The target is a ubiquitin-like domain-containing protein from Actinomycetota. The site centers on a helix and takes in the loops and strands beside it, and the binder is an antibody Fv with a heavy and a light chain.

The target sequence is MSLQAHEEHHVEVVVTFAAAARPYEHEYPKATTVGQVLSDALAAFGIAADGTTRYYLLHDGSEVDAGTFLDDLRGGHGHGHQVKLALRTETISGSR

The starting antibody is VH: EVQLVESGGGLVQPGGSLRLSCAASGFNLGSYFIHWVRQAPGKGLEWVAEFLLLGLTTYYADSVKGRFTISADTSKNTAYLQMNSLRAEDTAVYYCARTRPPGGGPSGGGGLAYWGQGTLVTVSS VL: DIQMTQSPSSLSASVGDRVTITCRASQSISSYLAWYQQKPGKAPKLLIYSASNLESGVPSRFSGSRSGTDFTLTISSLQPEDFATYYCQQRYGPIYTFGQGTKVEIK

Structure prediction before any mutation:
Amino acid sequence: MSLQAHEEHHVEVVVTFAAAARPYEHEYPKATTVGQVLSDALAAFGIAADGTTRYYLLHDGSEVDAGTFLDDLRGGHGHGHQVKLALRTETISGSR
Amino acid sequence: EVQLVESGGGLVQPGGSLRLSCAASGFNLGSYFIHWVRQAPGKGLEWVAEFLLLGLTTYYADSVKGRFTISADTSKNTAYLQMNSLRAEDTAVYYCARTRPPGGGPSGGGGLAYWGQGTLVTVSS
Amino acid sequence: DIQMTQSPSSLSASVGDRVTITCRASQSISSYLAWYQQKPGKAPKLLIYSASNLESGVPSRFSGSRSGTDFTLTISSLQPEDFATYYCQQRYGPIYTFGQGTKVEIK
Repeated sequence: MSLQAHEEHHVEVVVTFAAAARPYEHEYPKATTVGQVLSDALAAFGIAADGTTRYYLLHDGSEVDAGTFLDDLRGGHGHGHQVKLALRTETISGSR
Repeated sequence: EVQLVESGGGLVQPGGSLRLSCAASGFNLGSYFIHWVRQAPGKGLEWVAEFLLLGLTTYYADSVKGRFTISADTSKNTAYLQMNSLRAEDTAVYYCARTRPPGGGPSGGGGLAYWGQGTLVTVSS
Repeated sequence: DIQMTQSPSSLSASVGDRVTITCRASQSISSYLAWYQQKPGKAPKLLIYSASNLESGVPSRFSGSRSGTDFTLTISSLQPEDFATYYCQQRYGPIYTFGQGTKVEIK
């Protein structure tokens, strides 16, 4: 067993999206940011920009800043290696 | 075919402003982080910023934070780098770049697979 | 910030030589490291992603490896077209630091 495998705490991430038939699932190193997960999930769901919609992730019902590391979210679940996120939308008012 | 084309470089005085464009084709700009990377003449590569349009998510290098702002125009599939309060040390070729597709591994580990040709910014009195 | 210390700064080698370039991260970055080749007047070209995966279209003489925070780019048999500057970049984020580069000159 290498020290690298032992030092890398991976987090299984599940991203749900109401409009998607299946969740996005992937294993990440713990120091991966929520923003990277968001980018991967958006691409996996095939989401295109429409100029009026912002996408963001919820953890335990609250929006998570994109700069947050996955490691900082693990204490909010009963599962030490899994983080559940929900992809949500917000209409951007002020198409100025 | 994925392409990125930068434009908007030029000569500007210290304290001045420029806006660079990164026109994307062959993919939807909104779901990928677009990166800006610069290279001063005769020097190495320096990461500048990244932007994810669909998340309205930005990160900047400390050297440009507060002076540079990324934005995008979805109708043109184009990202912009607004550079204000320019300094001599901002003189560089500026590249925009995009990561490998997610199917090639995690985006954080994937590397910058697509680059534009670069646009030169010269900040000189 | 994660610093990437790249060595050597330059090297001279003959066609056919085995060339090794190293990059050390100031902290663990997992396997989130990329290697790039840049020729004068051109944009960088991705060679290796995730420390050891060869990008499509890159010759098999290029390889990457990791041992802890030490990363290595190897060119098994240097070719004339390999004259370039090579950069590592940590991709652990959220700041994506480059090494300072290694110029490879053909003797």

Every structure and binding effect described here is computed, not measured. Antibody residues are marked heavy or light and numbered sequentially along each chain. Each trial mutates the parent sequence, meaning the best design so far.

Light Y92, in CDR-L3, rests against target A31. True or false: the light Y92→V variant and the parent sequence bind about equally? False: the variant is predicted to bind far better, and it becomes the parent sequence. The valine lies against target F69, while heavy Y59 gains a hydrogen bond to target D65 and light Y32 meets target T32. A few heavy-chain contacts lapse, but the smaller side chain may let the antibody settle more comfortably overall.

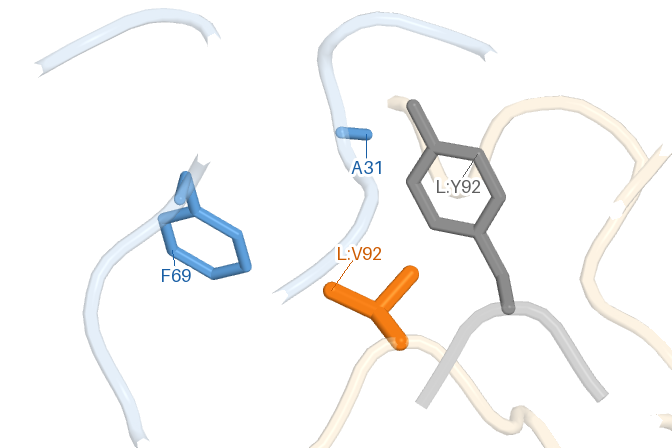
Light Y92→V beside target A31 and F69, with the old side chain in gray, the new one in orange and target residues in blue. In every panel, a dashed line is a polar contact in that particular model; some don't hold up in repeat predictions, and the text doesn't count them.

Heavy T99, in CDR-H3, has no lasting contact with the target. Should you prioritize heavy T99→E when choosing binders to make? No, predicted binding falls sharply. The glutamate finds no steady partner either, and the contacts do not explain the loss.

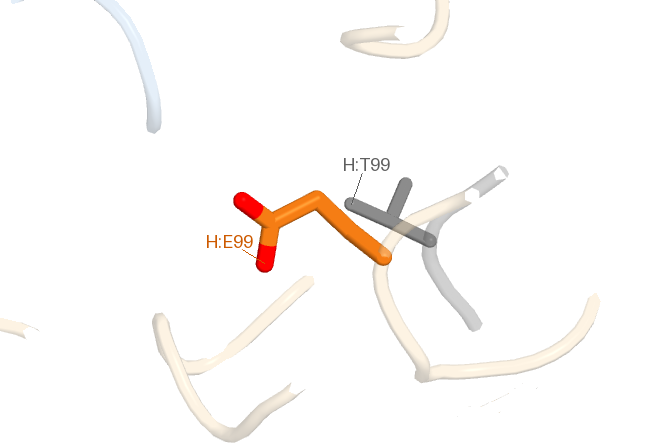
Heavy T99→E, with no target residue close enough to draw.

Heavy G108, also in CDR-H3, makes no steady target contact in the parent sequence. Is heavy G108→P a gain, a loss or a wash? A large predicted loss. The proline reaches target P29 and T32, but light Y32 loses its packing and hydrogen bond with that same T32. Proline may crowd the tyrosine or stiffen a loop that needs glycine's freedom.

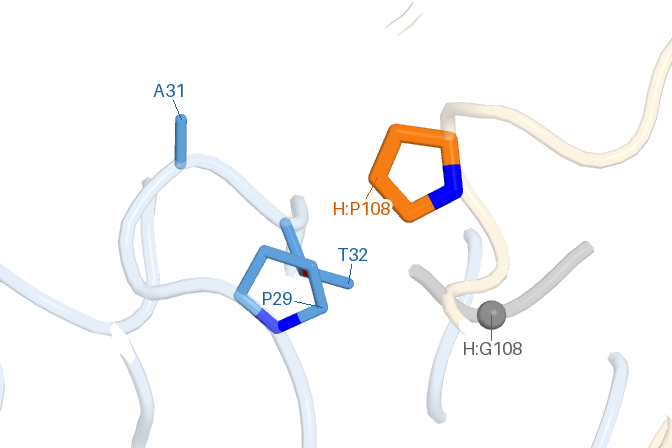
Heavy G108→P near target P29, A31 and T32, with the old binder laid onto the new pose.

Light G93, in CDR-L3, only grazes target F69. If the binder carried light G93→V, would binding get stronger? No, it is expected to weaken greatly. The valine does press against target F69, and heavy S107 gains hydrogen bonding to target D40, but packing with target T32, D40 and A66 is lost elsewhere. A branched side chain may distort the loop at this glycine.

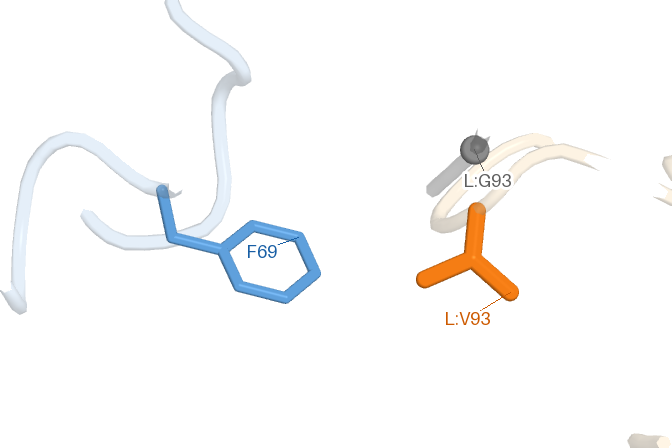
Light G93→V beside target F69.

Heavy L29, in CDR-H1, just brushes target A49. Does the heavy L29→I variant bind less well than the parent sequence? Yes, far less well in the prediction. The isoleucine has no steady target contact, the pose shifts, and hydrogen bonds to target D65 and T32 disappear. The leucine probably supports the loop's shape in a way its differently branched isomer cannot.

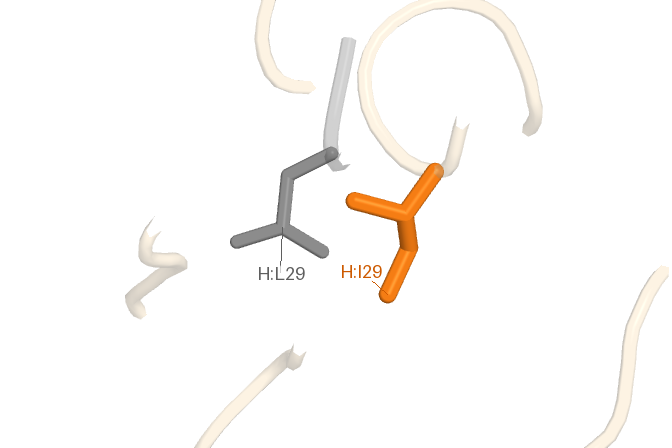
Heavy L29→I, with no target residue near enough to show.

Heavy F33 in CDR-H1 sits against target G35 and S39, heavy G103 in CDR-H3 skims target D40, and light S30 in CDR-L1 skims target P29. Is it true that heavy F33→V + heavy G103→M + light S30→Q leaves binding about the same? No, modelled binding is far worse, and no reliable bound arrangement emerges. Removing the aromatic ring from the helix is a plausible cause, but the three mutations cannot be separated.

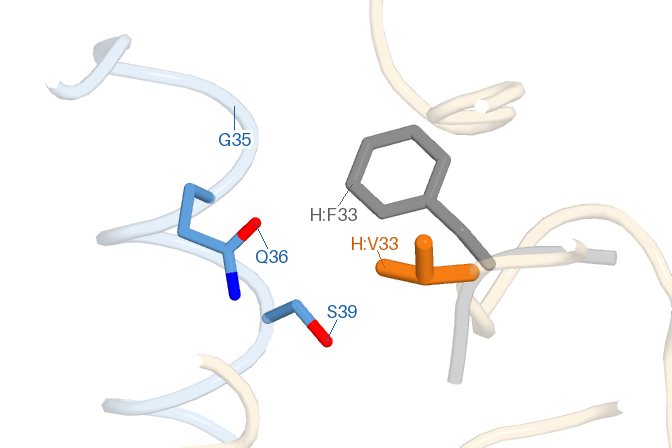
Heavy F33→V beside target G35, Q36 and S39.

Light Y32, in CDR-L1, touches target P29 and T32 and hydrogen-bonds to the latter. Does light Y32→M deserve priority? Yes, predicted binding rises, and the mutation joins the parent sequence. The methionine lies against target P29 and A31, and the backbone of light R91 gains a hydrogen bond to target Q36. A flexible, nonpolar side chain seems to suit this proline and alanine patch well enough to offset the tyrosine's lost hydrogen bond.

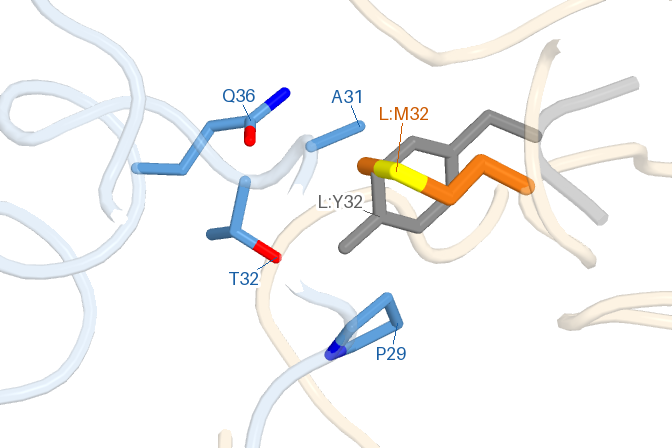
Light Y32→M among target P29, A31, T32 and Q36.

Heavy L54, in CDR-H2, nestles among target L42, I47, A48, A49 and Y55, with a backbone-to-backbone hydrogen bond to that tyrosine. Would heavy L54→F strengthen binding? No, computed binding weakens greatly. The phenylalanine keeps the same partners, and nearby residues add contacts, but heavy N28 and heavy T74 lose touch with target A48 and A49. The ring may be too bulky for this hydrophobic patch, nudging that target loop away.

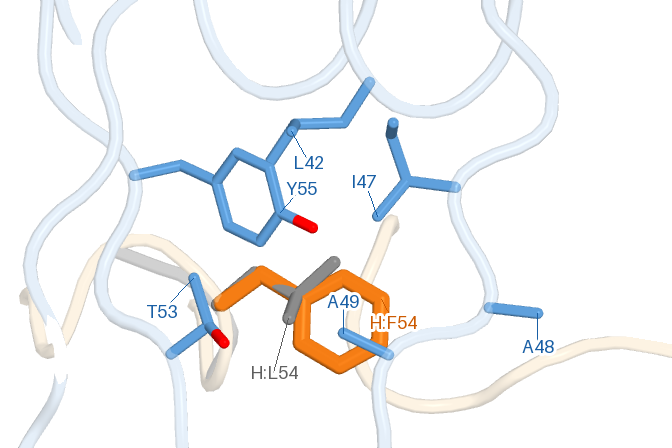
Heavy L54→F among target L42, I47, A48, A49, T53 and Y55.

Heavy L52, in the same CDR, leans on target L38 and S39 in the helix. Does the heavy L52→A variant bind less well than the parent sequence? Yes, it is predicted to bind far less well, and it cannot be placed on the target with confidence. Alanine is probably too short to fill the space against the helix.

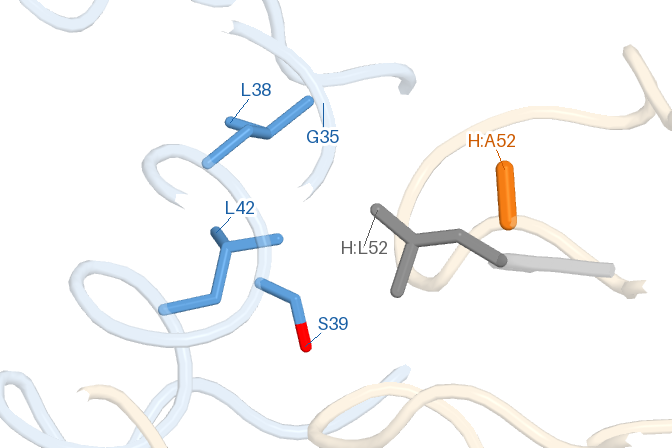
Heavy L52→A laid onto the earlier design's pose, near target G35, L38, S39 and L42.

Light V92 now touches both target A31 and F69. What about restoring its tyrosine with light V92→Y: gain, loss or wash? A large loss in predicted binding. The tyrosine touches the same residues, but light M32 leaves target P29 and light R91 loses its hydrogen bond to target Q36. Together with the first trial, this suggests that valine's advantage lies in leaving room for its neighbors, since either side chain can reach target F69.

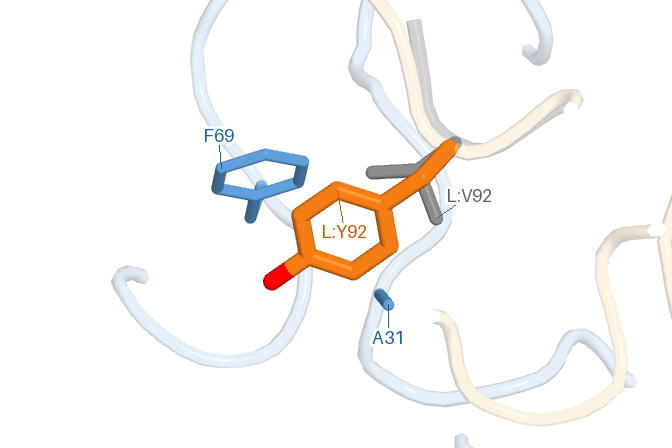
Light V92→Y beside target A31 and F69.

Heavy T57 in CDR-H2 contacts target A66, heavy T99 has no steady partner, and light M32 covers target P29 and A31. True or false: heavy T57→I + heavy T99→E + light M32→Y binds about as well as the parent sequence? False: it is predicted to bind worse. The isoleucine stays on target A66, the glutamate grazes target Q36, and the tyrosine keeps target P29 but not A31. Giving up the methionine may contribute, though this trial does not isolate it.

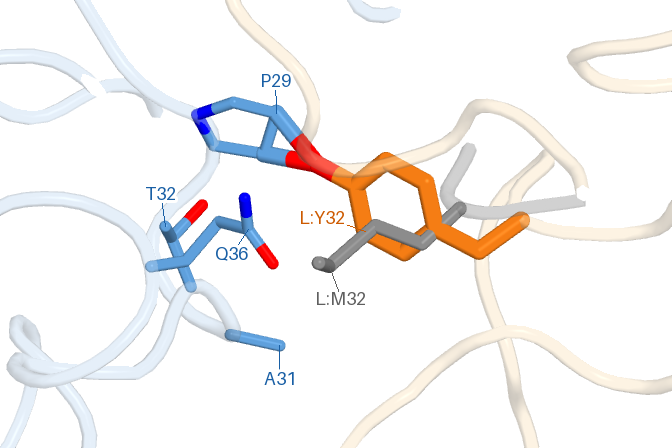
Light M32→Y among target P29, A31, T32 and Q36.

Heavy L53, in CDR-H2, makes only glancing contact with target A49 and R96. Should heavy L53→R move up the list of binders to make? No, expected binding drops steeply, and the modelled complex is too uncertain to read. A positive charge near target R96 could be repelled, or the leucine may help hold its own loop in shape.

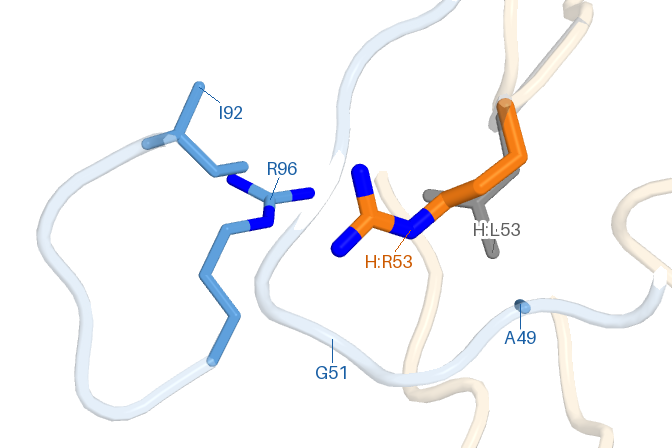
Heavy L53→R laid onto the earlier design's pose, near target A49, G51, I92 and R96.

Heavy T57 still rests on target A66, while heavy T99 and heavy G104 in CDR-H3 have no steady target contact. If the binder carried heavy T57→I + heavy T99→E + heavy G104→K, would binding get stronger? Yes, it is predicted to, and all three enter the parent sequence. The isoleucine keeps target A66, the glutamate brushes target Q36, and the lysine finds no lasting partner.

The new contacts come from elsewhere in CDR-H3: heavy P102 meets target H26, heavy P106 meets target H10, and heavy S107 forms a backbone-to-backbone hydrogen bond with target E27. The loop seems to resettle against the target's strands. No single mutation can take the credit, and the set includes a glutamate that fared badly alone.

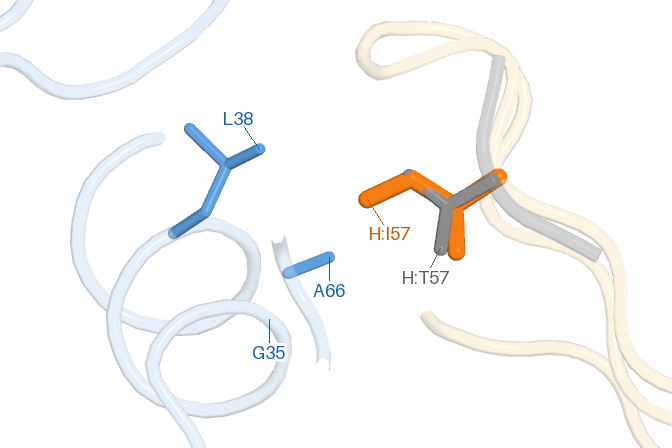
Heavy T57→I near target G35, L38 and A66.

Heavy L56, in CDR-H2, lies against target R54 and I92. Does the heavy L56→Q variant bind less well? No, about as well in the prediction, and the parent sequence keeps its leucine. Glutamine holds the same contacts, which suggests that this spot accepts a polar side chain of similar size.

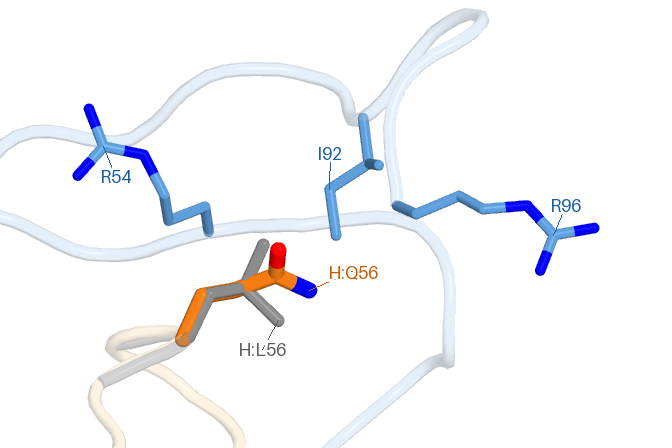
Heavy L56→Q beside target R54, I92 and R96.

Heavy S31, in CDR-H1, touches target L42 and A43, and its backbone hydrogen-bonds to target S39. Heavy L52 rests on target L38 and S39, and heavy L54 fills the patch around target L42, I47 and Y55. Is it true that heavy S31→R + heavy L52→V + heavy L54→F binds about as well as the parent sequence? No, predicted binding is far worse, with no trustworthy placement on the target. The phenylalanine was already costly alone, and a long arginine and a shorter valine may further spoil the fit to the helix, but their shares are unknown.

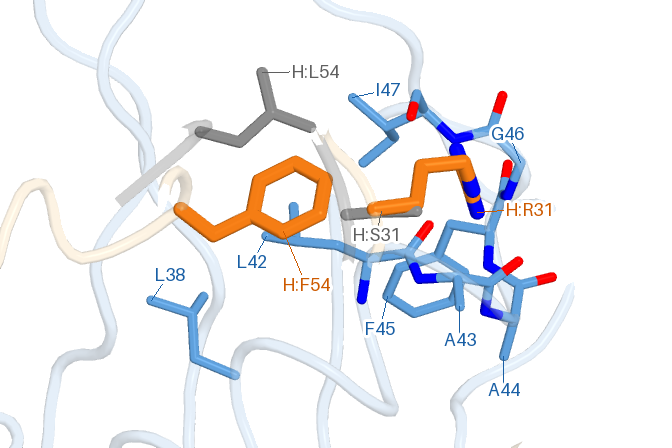
Heavy L54→F and heavy S31→R laid onto the earlier design's pose, near target residues including L38, L42, A43 and I47.

The best design overall carries light Y92→V + light Y32→M + heavy T57→I + heavy T99→E + heavy G104→K. It is predicted to bind far better than the start, with a confidently modelled interface.

Its sequence is VH: EVQLVESGGGLVQPGGSLRLSCAASGFNLGSYFIHWVRQAPGKGLEWVAEFLLLGLITYYADSVKGRFTISADTSKNTAYLQMNSLRAEDTAVYYCARERPPGKGPSGGGGLAYWGQGTLVTVSS VL: DIQMTQSPSSLSASVGDRVTITCRASQSISSMLAWYQQKPGKAPKLLIYSASNLESGVPSRFSGSRSGTDFTLTISSLQPEDFATYYCQQRVGPIYTFGQGTKVEIK

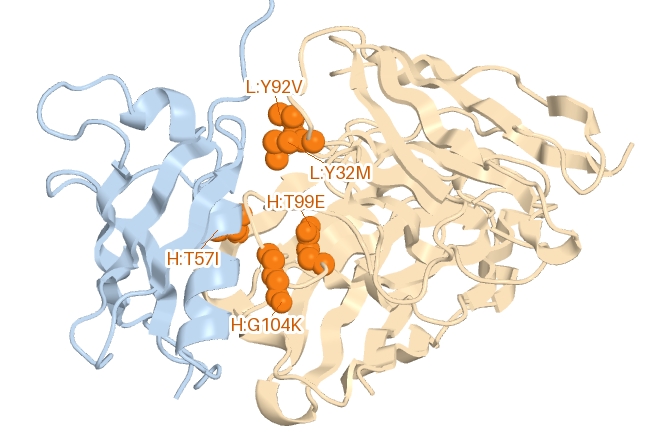
The whole final complex, with the target in pale blue, the binder in pale orange and the side chains that differ from the start as orange spheres.

So what does this target want from a binder? The predictions favor a closely fitted heavy-chain core: leucine at heavy 52 against target L38 and S39, and leucine at heavy 54 in the patch around target L42 and Y55. Small heavy S31 and aromatic heavy F33 also line the helix, though neither was changed alone. Heavy 56 takes leucine or glutamine about equally well.

On the light chain, the predictions prefer modest nonpolar side chains to tyrosine, with methionine at 32 over target P29 and A31 and valine at 92 against target A31 and F69. They favor heavy I57, E99 and K104 as a set, with CDR-H3 lying along target H26 and E27.

They argue against shrinking heavy L52, putting a ring in place of heavy L54, or introducing heavy E99 alone. They also disfavor isoleucine at heavy 29, arginine at heavy 53, proline at heavy 108 and valine at light 93, all positions where the parent sequence has little direct contact with the target.